Side-chain changes in a minibinder against Geobacillus 3-hydroxybutyryl-CoA dehydrogenase

The surface covered on the target, 3-hydroxybutyryl-CoA dehydrogenase from Geobacillus, comprised an exposed strand edge, a glycine-rich turn leading into a largely nonpolar helix, and a second helix bearing basic and aromatic side chains. All structures and outcomes described here were computed, not measured.

Target sequence: MAETIAVIGAGVMGSGIAQTAAMAGKTVHFYDVSETALQNGLASVEKSLRRFVKAGQLSEQEAEAALGRIRPATGSARRSFCASSLKPGI

Starting binder sequence: EKKEELIKKIIELLKKLIELILEKLSNGDPPTIRFNSKGGGVTIRVIPASPNTIAFIVEDDDDDDDDDDFDLKTLQAMHKILEKFKKKIEKANQ

Predicted starting complex, target first:
Amino acid sequence: MAETIAVIGAGVMGSGIAQTAAMAGKTVHFYDVSETALQNGLASVEKSLRRFVKAGQLSEQEAEAALGRIRPATGSARRSFCASSLKPGI
Amino acid sequence: EKKEELIKKIIELLKKLIELILEKLSNGDPPTIRFNSKGGGVTIRVIPASPNTIAFIVEDDDDDDDDDDFDLKTLQAMHKILEKFKKKIEKANQ
């Protein structure tokens, strides 16, 4: 069974999908071509998880675990998912 | 309170969708499902990245000012989009 969800796109919908998959116990590879959008999306997920904790619907440990399941892809890793490497000479 | 209930519904819906997609995709090539919001909204494509990984390619049209919480209208739109997505997957499995 698949244990991993890749989310490509860190807008409002993508961030929501990433958060929900992480809360369901899946490892999430969170990716965007824009580093700024990726960081904003991660911040939005963290803020949303904190709201769940404050509302008593999620423990702090569960929120931390969910956030830790989200693995942001940084740098040029976004191009590697196209099965074509941009590394010169390889 | 309305936001919290809606967020819970969205989470449950996504969990169910993820399980349905993973179950069907593990049996063969998963269907590529496109879901478009007219007017340059959101496109979601679901593709098999590997036998163990499903990729959601989410193309938002534009920048959001979401350095705050998701507002209620956004959450309602997400819920509606995901319900339609669930129905599409259920029909593809029929």

The 94-residue binder paired its third strand with the target backbone at Thr4, Ala6 and Ile8, laid its first helix across target Ile17, Thr20, Met23 and Phe52, and reached target Met13 with its second helix. Each step modified the baseline, meaning the best design up to that point, and all substitutions were in the binder.

Step 1, E4F with D60E, was predicted to be advantageous. In the first helix, Glu4 had only grazed the target, whereas Phe4 rested against target Arg51, Phe52 and Ala55. In the third strand, Asp60 had hydrogen-bonded to the backbone of target Val12, and the longer Glu60 also reached Met13 and Gly14. A carboxylate suits the free amide groups at the start of a helix, although either substitution could have supplied the gain. Both were carried forward.

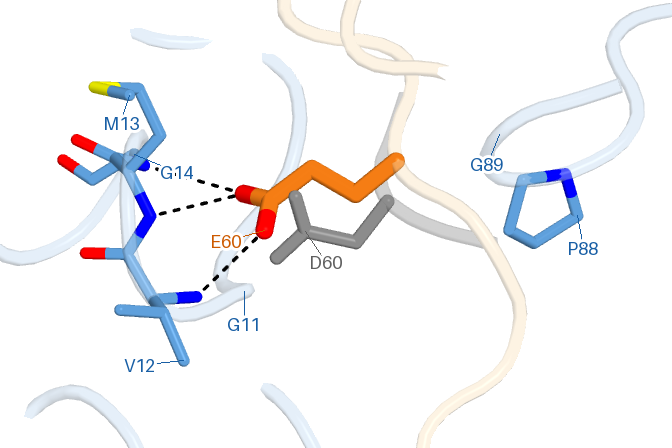
D60E beside target Gly11, Val12, Met13 and Gly14, with the old side chain gray, the new one orange and the target's residues blue. These views use one predicted model apiece and draw its polar contacts as dashes; the description keeps to bonds found in a majority of the models.

In step 2, L14A and L82Q were predicted to be damaging. Leu14, in the first helix, had covered target Gly16, Ile17 and Thr20, but alanine reached only Thr20. Gln82, in the second helix, gave up leucine's contact with target Met13. Lost nonpolar packing at either site was a likely cause.

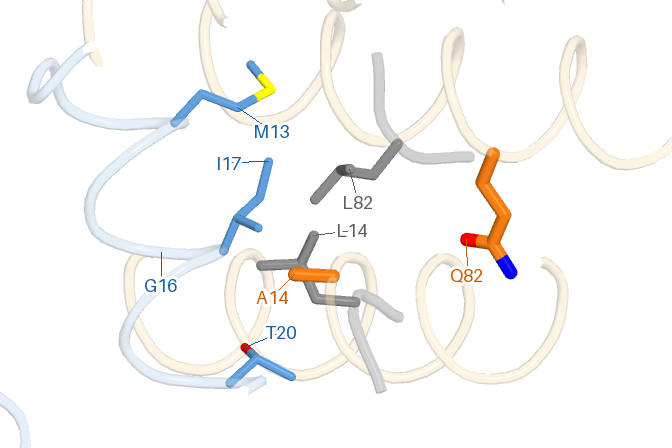
L14A and L82Q with target Met13, Gly16, Ile17 and Thr20.

Step 3 combined N52M, E60Y and D69E, a set predicted to be damaging. Loop residue 52 kept its backbone pairing, and Tyr60 still hydrogen-bonded to the target backbone, though without a charge or packing against Val12. In the long loop after the third strand, Glu69 lost aspartate's salt bridges to target Lys47 and Arg51. Poorer electrostatic matching may therefore have contributed.

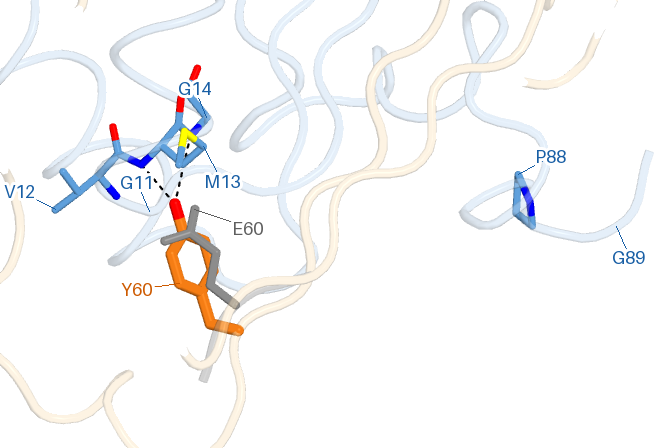
E60Y with target Gly11, Val12, Met13 and Gly14.

For step 4, L14A, I54A and F56M were predicted to be severely damaging. Leu14 and Phe56 had both touched target Ile17, while Ile54 and Phe56 belonged to the paired strand. The variant could not be placed reliably, so its contacts were unknown; changing these hydrophobic side chains together may have undermined the interface or the binder's own fold.

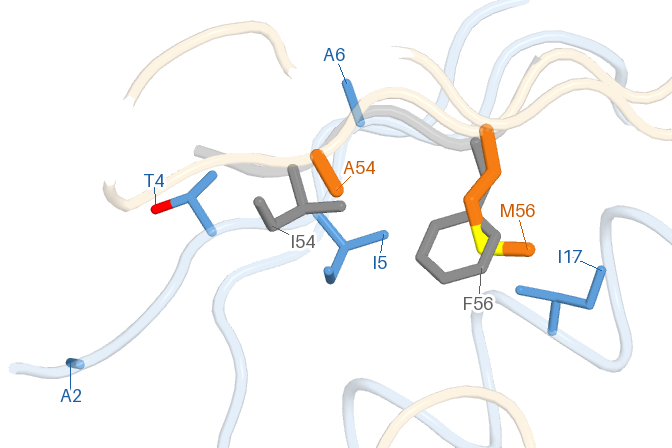
F56M and I54A with target Ala2, Thr4, Ile5, Ala6 and Ile17.

T53Q and E60P, in step 5, were predicted to be strongly damaging. Gln53, in the third strand, lay against target Thr4 as threonine had. Pro60 retained none of glutamate's contacts with target Gly11 through Gly14. Proline has no hydrogen-bonding side chain and fits strands poorly, which made it the likelier cause.

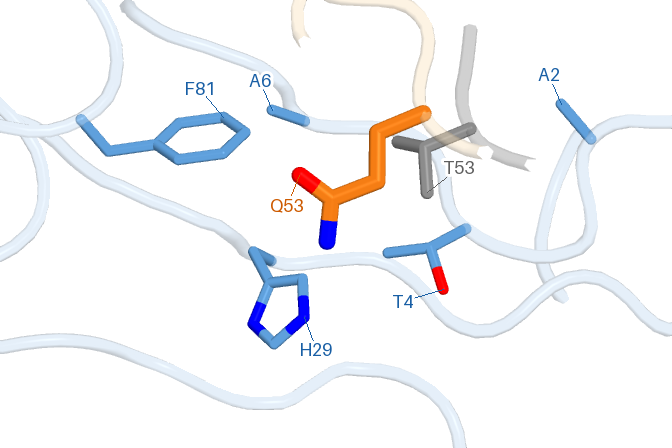
T53Q with target Thr4, Ala6, His29 and Phe81.

Step 6 introduced I11V, E60K and M78A and was predicted to be damaging. The smaller Val11, in the first helix, lost target Gln19, and Ala78, in the second, lost target Val12. Lys60 made no lasting contact, consistent with a positive charge being ill suited to the amino end of a helix.

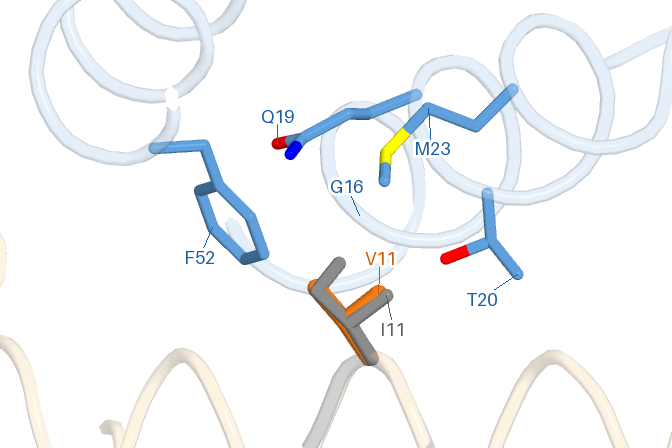
I11V with target Gln19, Thr20, Met23 and Phe52.

The pair in step 7, F56W and F70L, was predicted to be tolerated, with no clear change. Trp56 preserved the strand pairing and the contacts with target Ile5 and Ile17. Loop residue 70 moved from target Val12 and Ser44 to Gly16, and the binder shifted, trading contacts along its first helix. Gains and losses apparently balanced, and the baseline was retained.

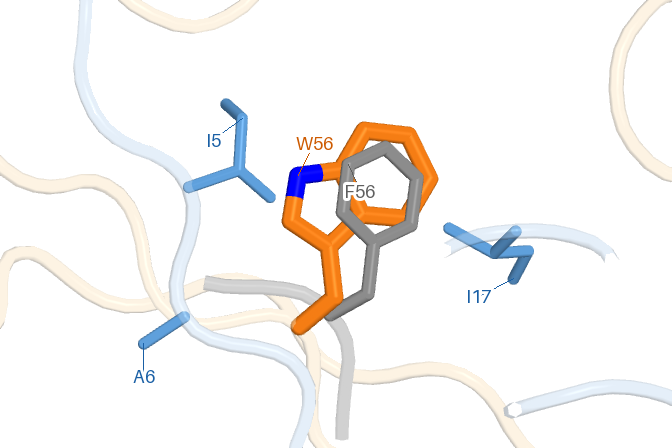
F56W with target Ile5, Ala6 and Ile17.

Step 8, comprising T53I, D61E and F70L, was likewise predicted to be tolerated and was not adopted. Ile53 still met target Thr4, and loop residue 61 had no steady partner in either form. Leu70 again lay against target Gly16 in a shifted complex, suggesting that this shared substitution prompted the movement.

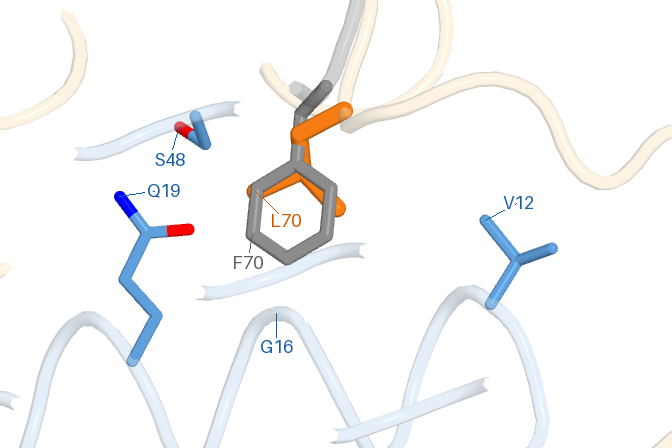
F70L with target Val12, Gly16, Gln19 and Ser48, the old binder superimposed on the new pose.

In step 9, T53E, D63F and D65R were predicted to be highly advantageous. Glu53 added target Ala6 to the existing Thr4 contact. Neither loop aspartate had engaged the target steadily, but Phe63 now leaned on target Val12, while Arg65 hydrogen-bonded to the backbone of target Ala10 and lay along Asn40. Giving a very acidic loop a nonpolar ring and a long hydrogen-bond donor plausibly helped, though individual effects were not separated. All three entered the baseline.

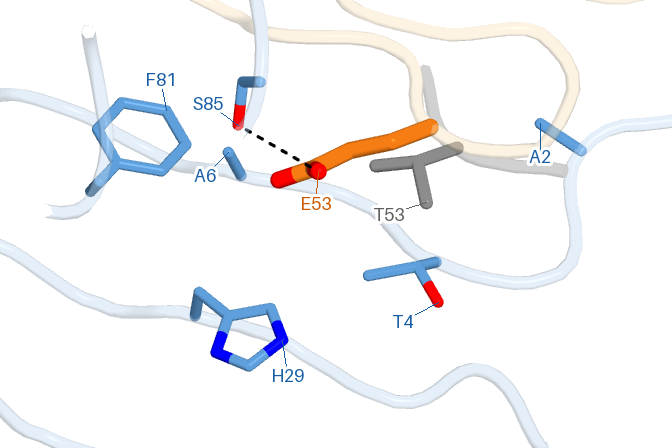
T53E with target Thr4, Ala6, His29 and Phe81.

Step 10 paired I7M with E19D, both in the first helix, and the predicted effect was damaging. Met7 kept target Phe52 but exchanged Arg51 for Gln19 and Thr20. Asp19 sat near the similarly charged target Glu3, where glutamate had made no steady contact. The binder shifted and its Lys8 and Ile11 left target Phe52, so both repulsion and altered packing were possible causes.

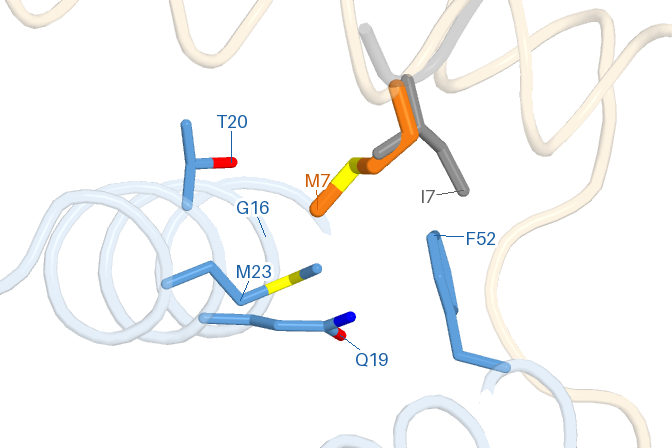
I7M with target Gln19, Thr20, Met23 and Phe52, the old binder superimposed on the new pose.

E1S, K15L and F70M made up step 11 and were predicted to be damaging. Ser1 replaced a salt bridge to target Arg51 with a hydrogen bond to Gln57. First-helix residue 15 moved from target Thr20 to Ala24, and residue 70 from target Val12 and Ser44 to Gly16 and Ser48. Binder Phe4 and Ile7 both lost target Arg51, which may have outweighed the new contacts.

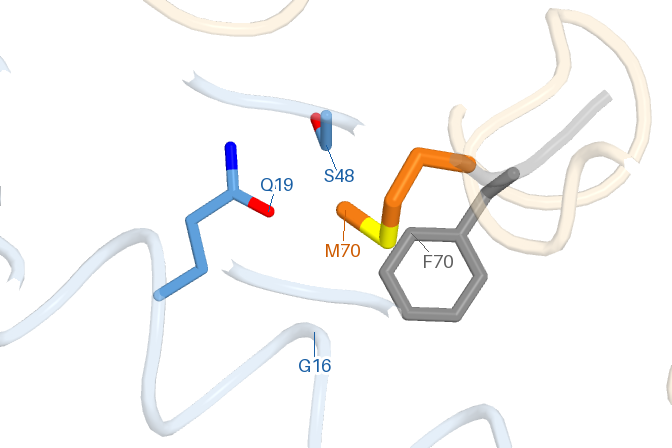
F70M with target Gly16, Gln19 and Ser48, the old binder superimposed on the new pose.

Step 12, with L14S, I54N and E60M, was predicted to be severely damaging. No dependable arrangement of the complex emerged. The set made two hydrophobic positions polar and removed the carboxylate that had bonded to the backbone of target Gly11 through Gly14. Step 4 had also altered binder Leu14 and Ile54, hinting that this pair mattered.

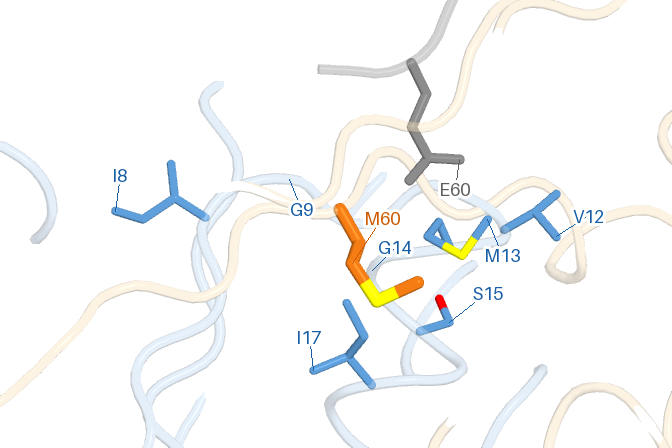
E60M with target Val12, Met13, Gly14 and Ser15, the variant superimposed on the earlier design's pose.

In step 13, the combination of K3A, I18V and M78Y was predicted to be strongly damaging. In the first helix, Ala3 removed a positive charge near target Arg51, but Val18 fell short of target Thr20. Tyr78 kept methionine's partners, target Val12 and Met13, while binder Glu60 lost its bond to target Gly11 and binder Phe63 left Val12. The bulkier ring may have crowded this region.

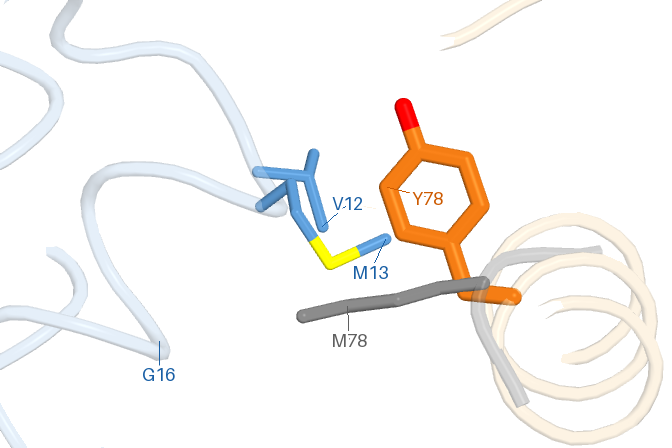
M78Y with target Val12, Met13 and Gly16.

Step 14 brought N27I, N52D and D68G, together predicted to be damaging. First-helix residue 27 had no steady partner before or after. Asp52 kept its backbone bonds to target Glu3 and Thr4, perhaps at the cost of placing two acids close together. In the long loop, Gly68 still bonded to target Ser44, but the salt bridges from binder positions 68 and 69 to target Lys47 disappeared.

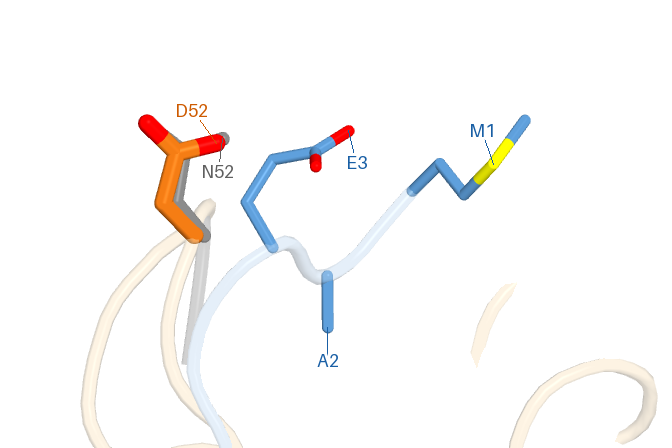
N52D with target Met1, Ala2 and Glu3.

For K3L, S26K and V58L in step 15, the predicted effect was strongly damaging. In the first helix, Leu3 only brushed target Arg51, and Lys26 lost serine's marginal contact with target Met1. Leu58 kept its strand pairing and added target Gly14 and Ile17 to Met13, yet binder Ile7, Lys8 and Ile11 each lost a partner. Extra bulk on the strand may have disturbed the seating of the helix.

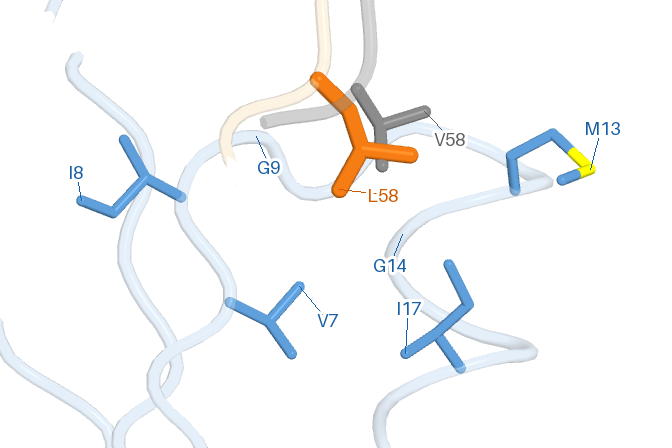
V58L with target Ile8, Met13, Gly14 and Ile17.

Step 16 joined E1S, A49V and D68G and was predicted to be advantageous. In the second strand, Ala49 had scarcely reached target Leu86, whereas Val49 settled against target Phe81. Ser1 and Gly68 gave up salt bridges to target Arg51 and Lys47, respectively. The new nonpolar contact was the most plausible benefit, although A49V was never tested alone. All three were kept.

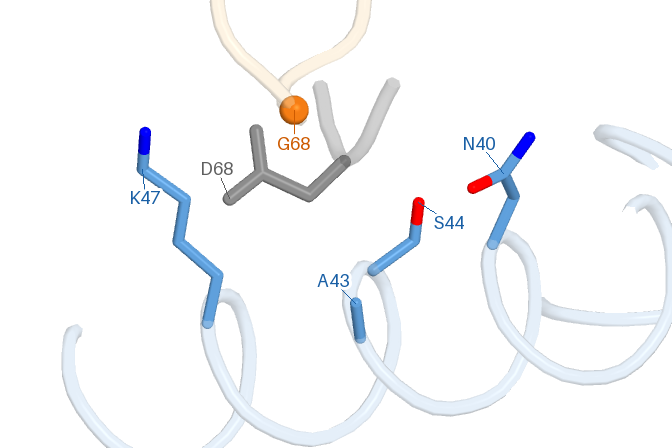
D68G with target Asn40, Ala43, Ser44 and Lys47.

The best design thus carried E1S, E4F, A49V, T53E, D60E, D63F, D65R and D68G. Together these were predicted to be highly advantageous relative to the start, and the interface was modelled with confidence.

Final binder sequence: SKKFELIKKIIELLKKLIELILEKLSNGDPPTIRFNSKGGGVTIRVIPVSPNEIAFIVEEDDFDRDDGDFDLKTLQAMHKILEKFKKKIEKANQ

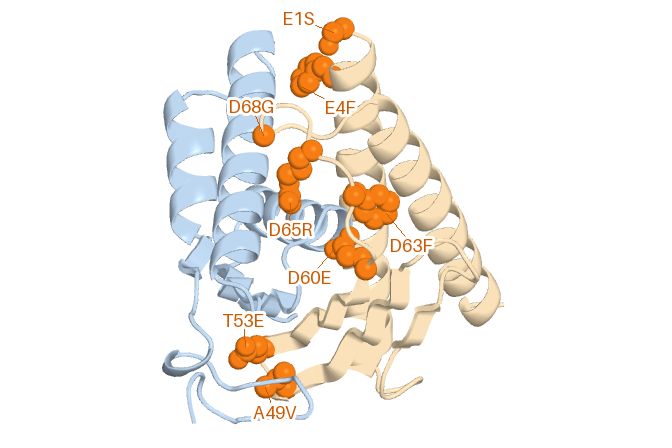
The final complex, with the target pale blue, the binder pale orange and side chains that differ from the start as orange spheres.

Overall, the predictions favored a binder whose residues 52, 54, 56 and 58 paired with the target's strand edge, with an aromatic ring at 56 and a compact valine at 58. They favored glutamate at 60, bonded to the backbone of target Gly11 through Gly14, and a hydrophobic helix face of Phe4, Ile7, Ile11, Leu14 and Ile18 spanning target Phe52, Met23, Thr20 and Ile17. Nonpolar binder residues Phe63, Phe70, Met78 and Leu82 enclosed target Val12 and Met13, while at the margins Val49 met target Phe81, Glu53 formed a salt bridge with target Arg78, and Arg65 bonded to target Ala10. Because substitutions came in groups, the features to avoid remained inferences: smaller or polar residues in the hydrophobic contacts, replacement of Glu60, added bulk at 58 or 78, and acidic side chains close to target Glu3.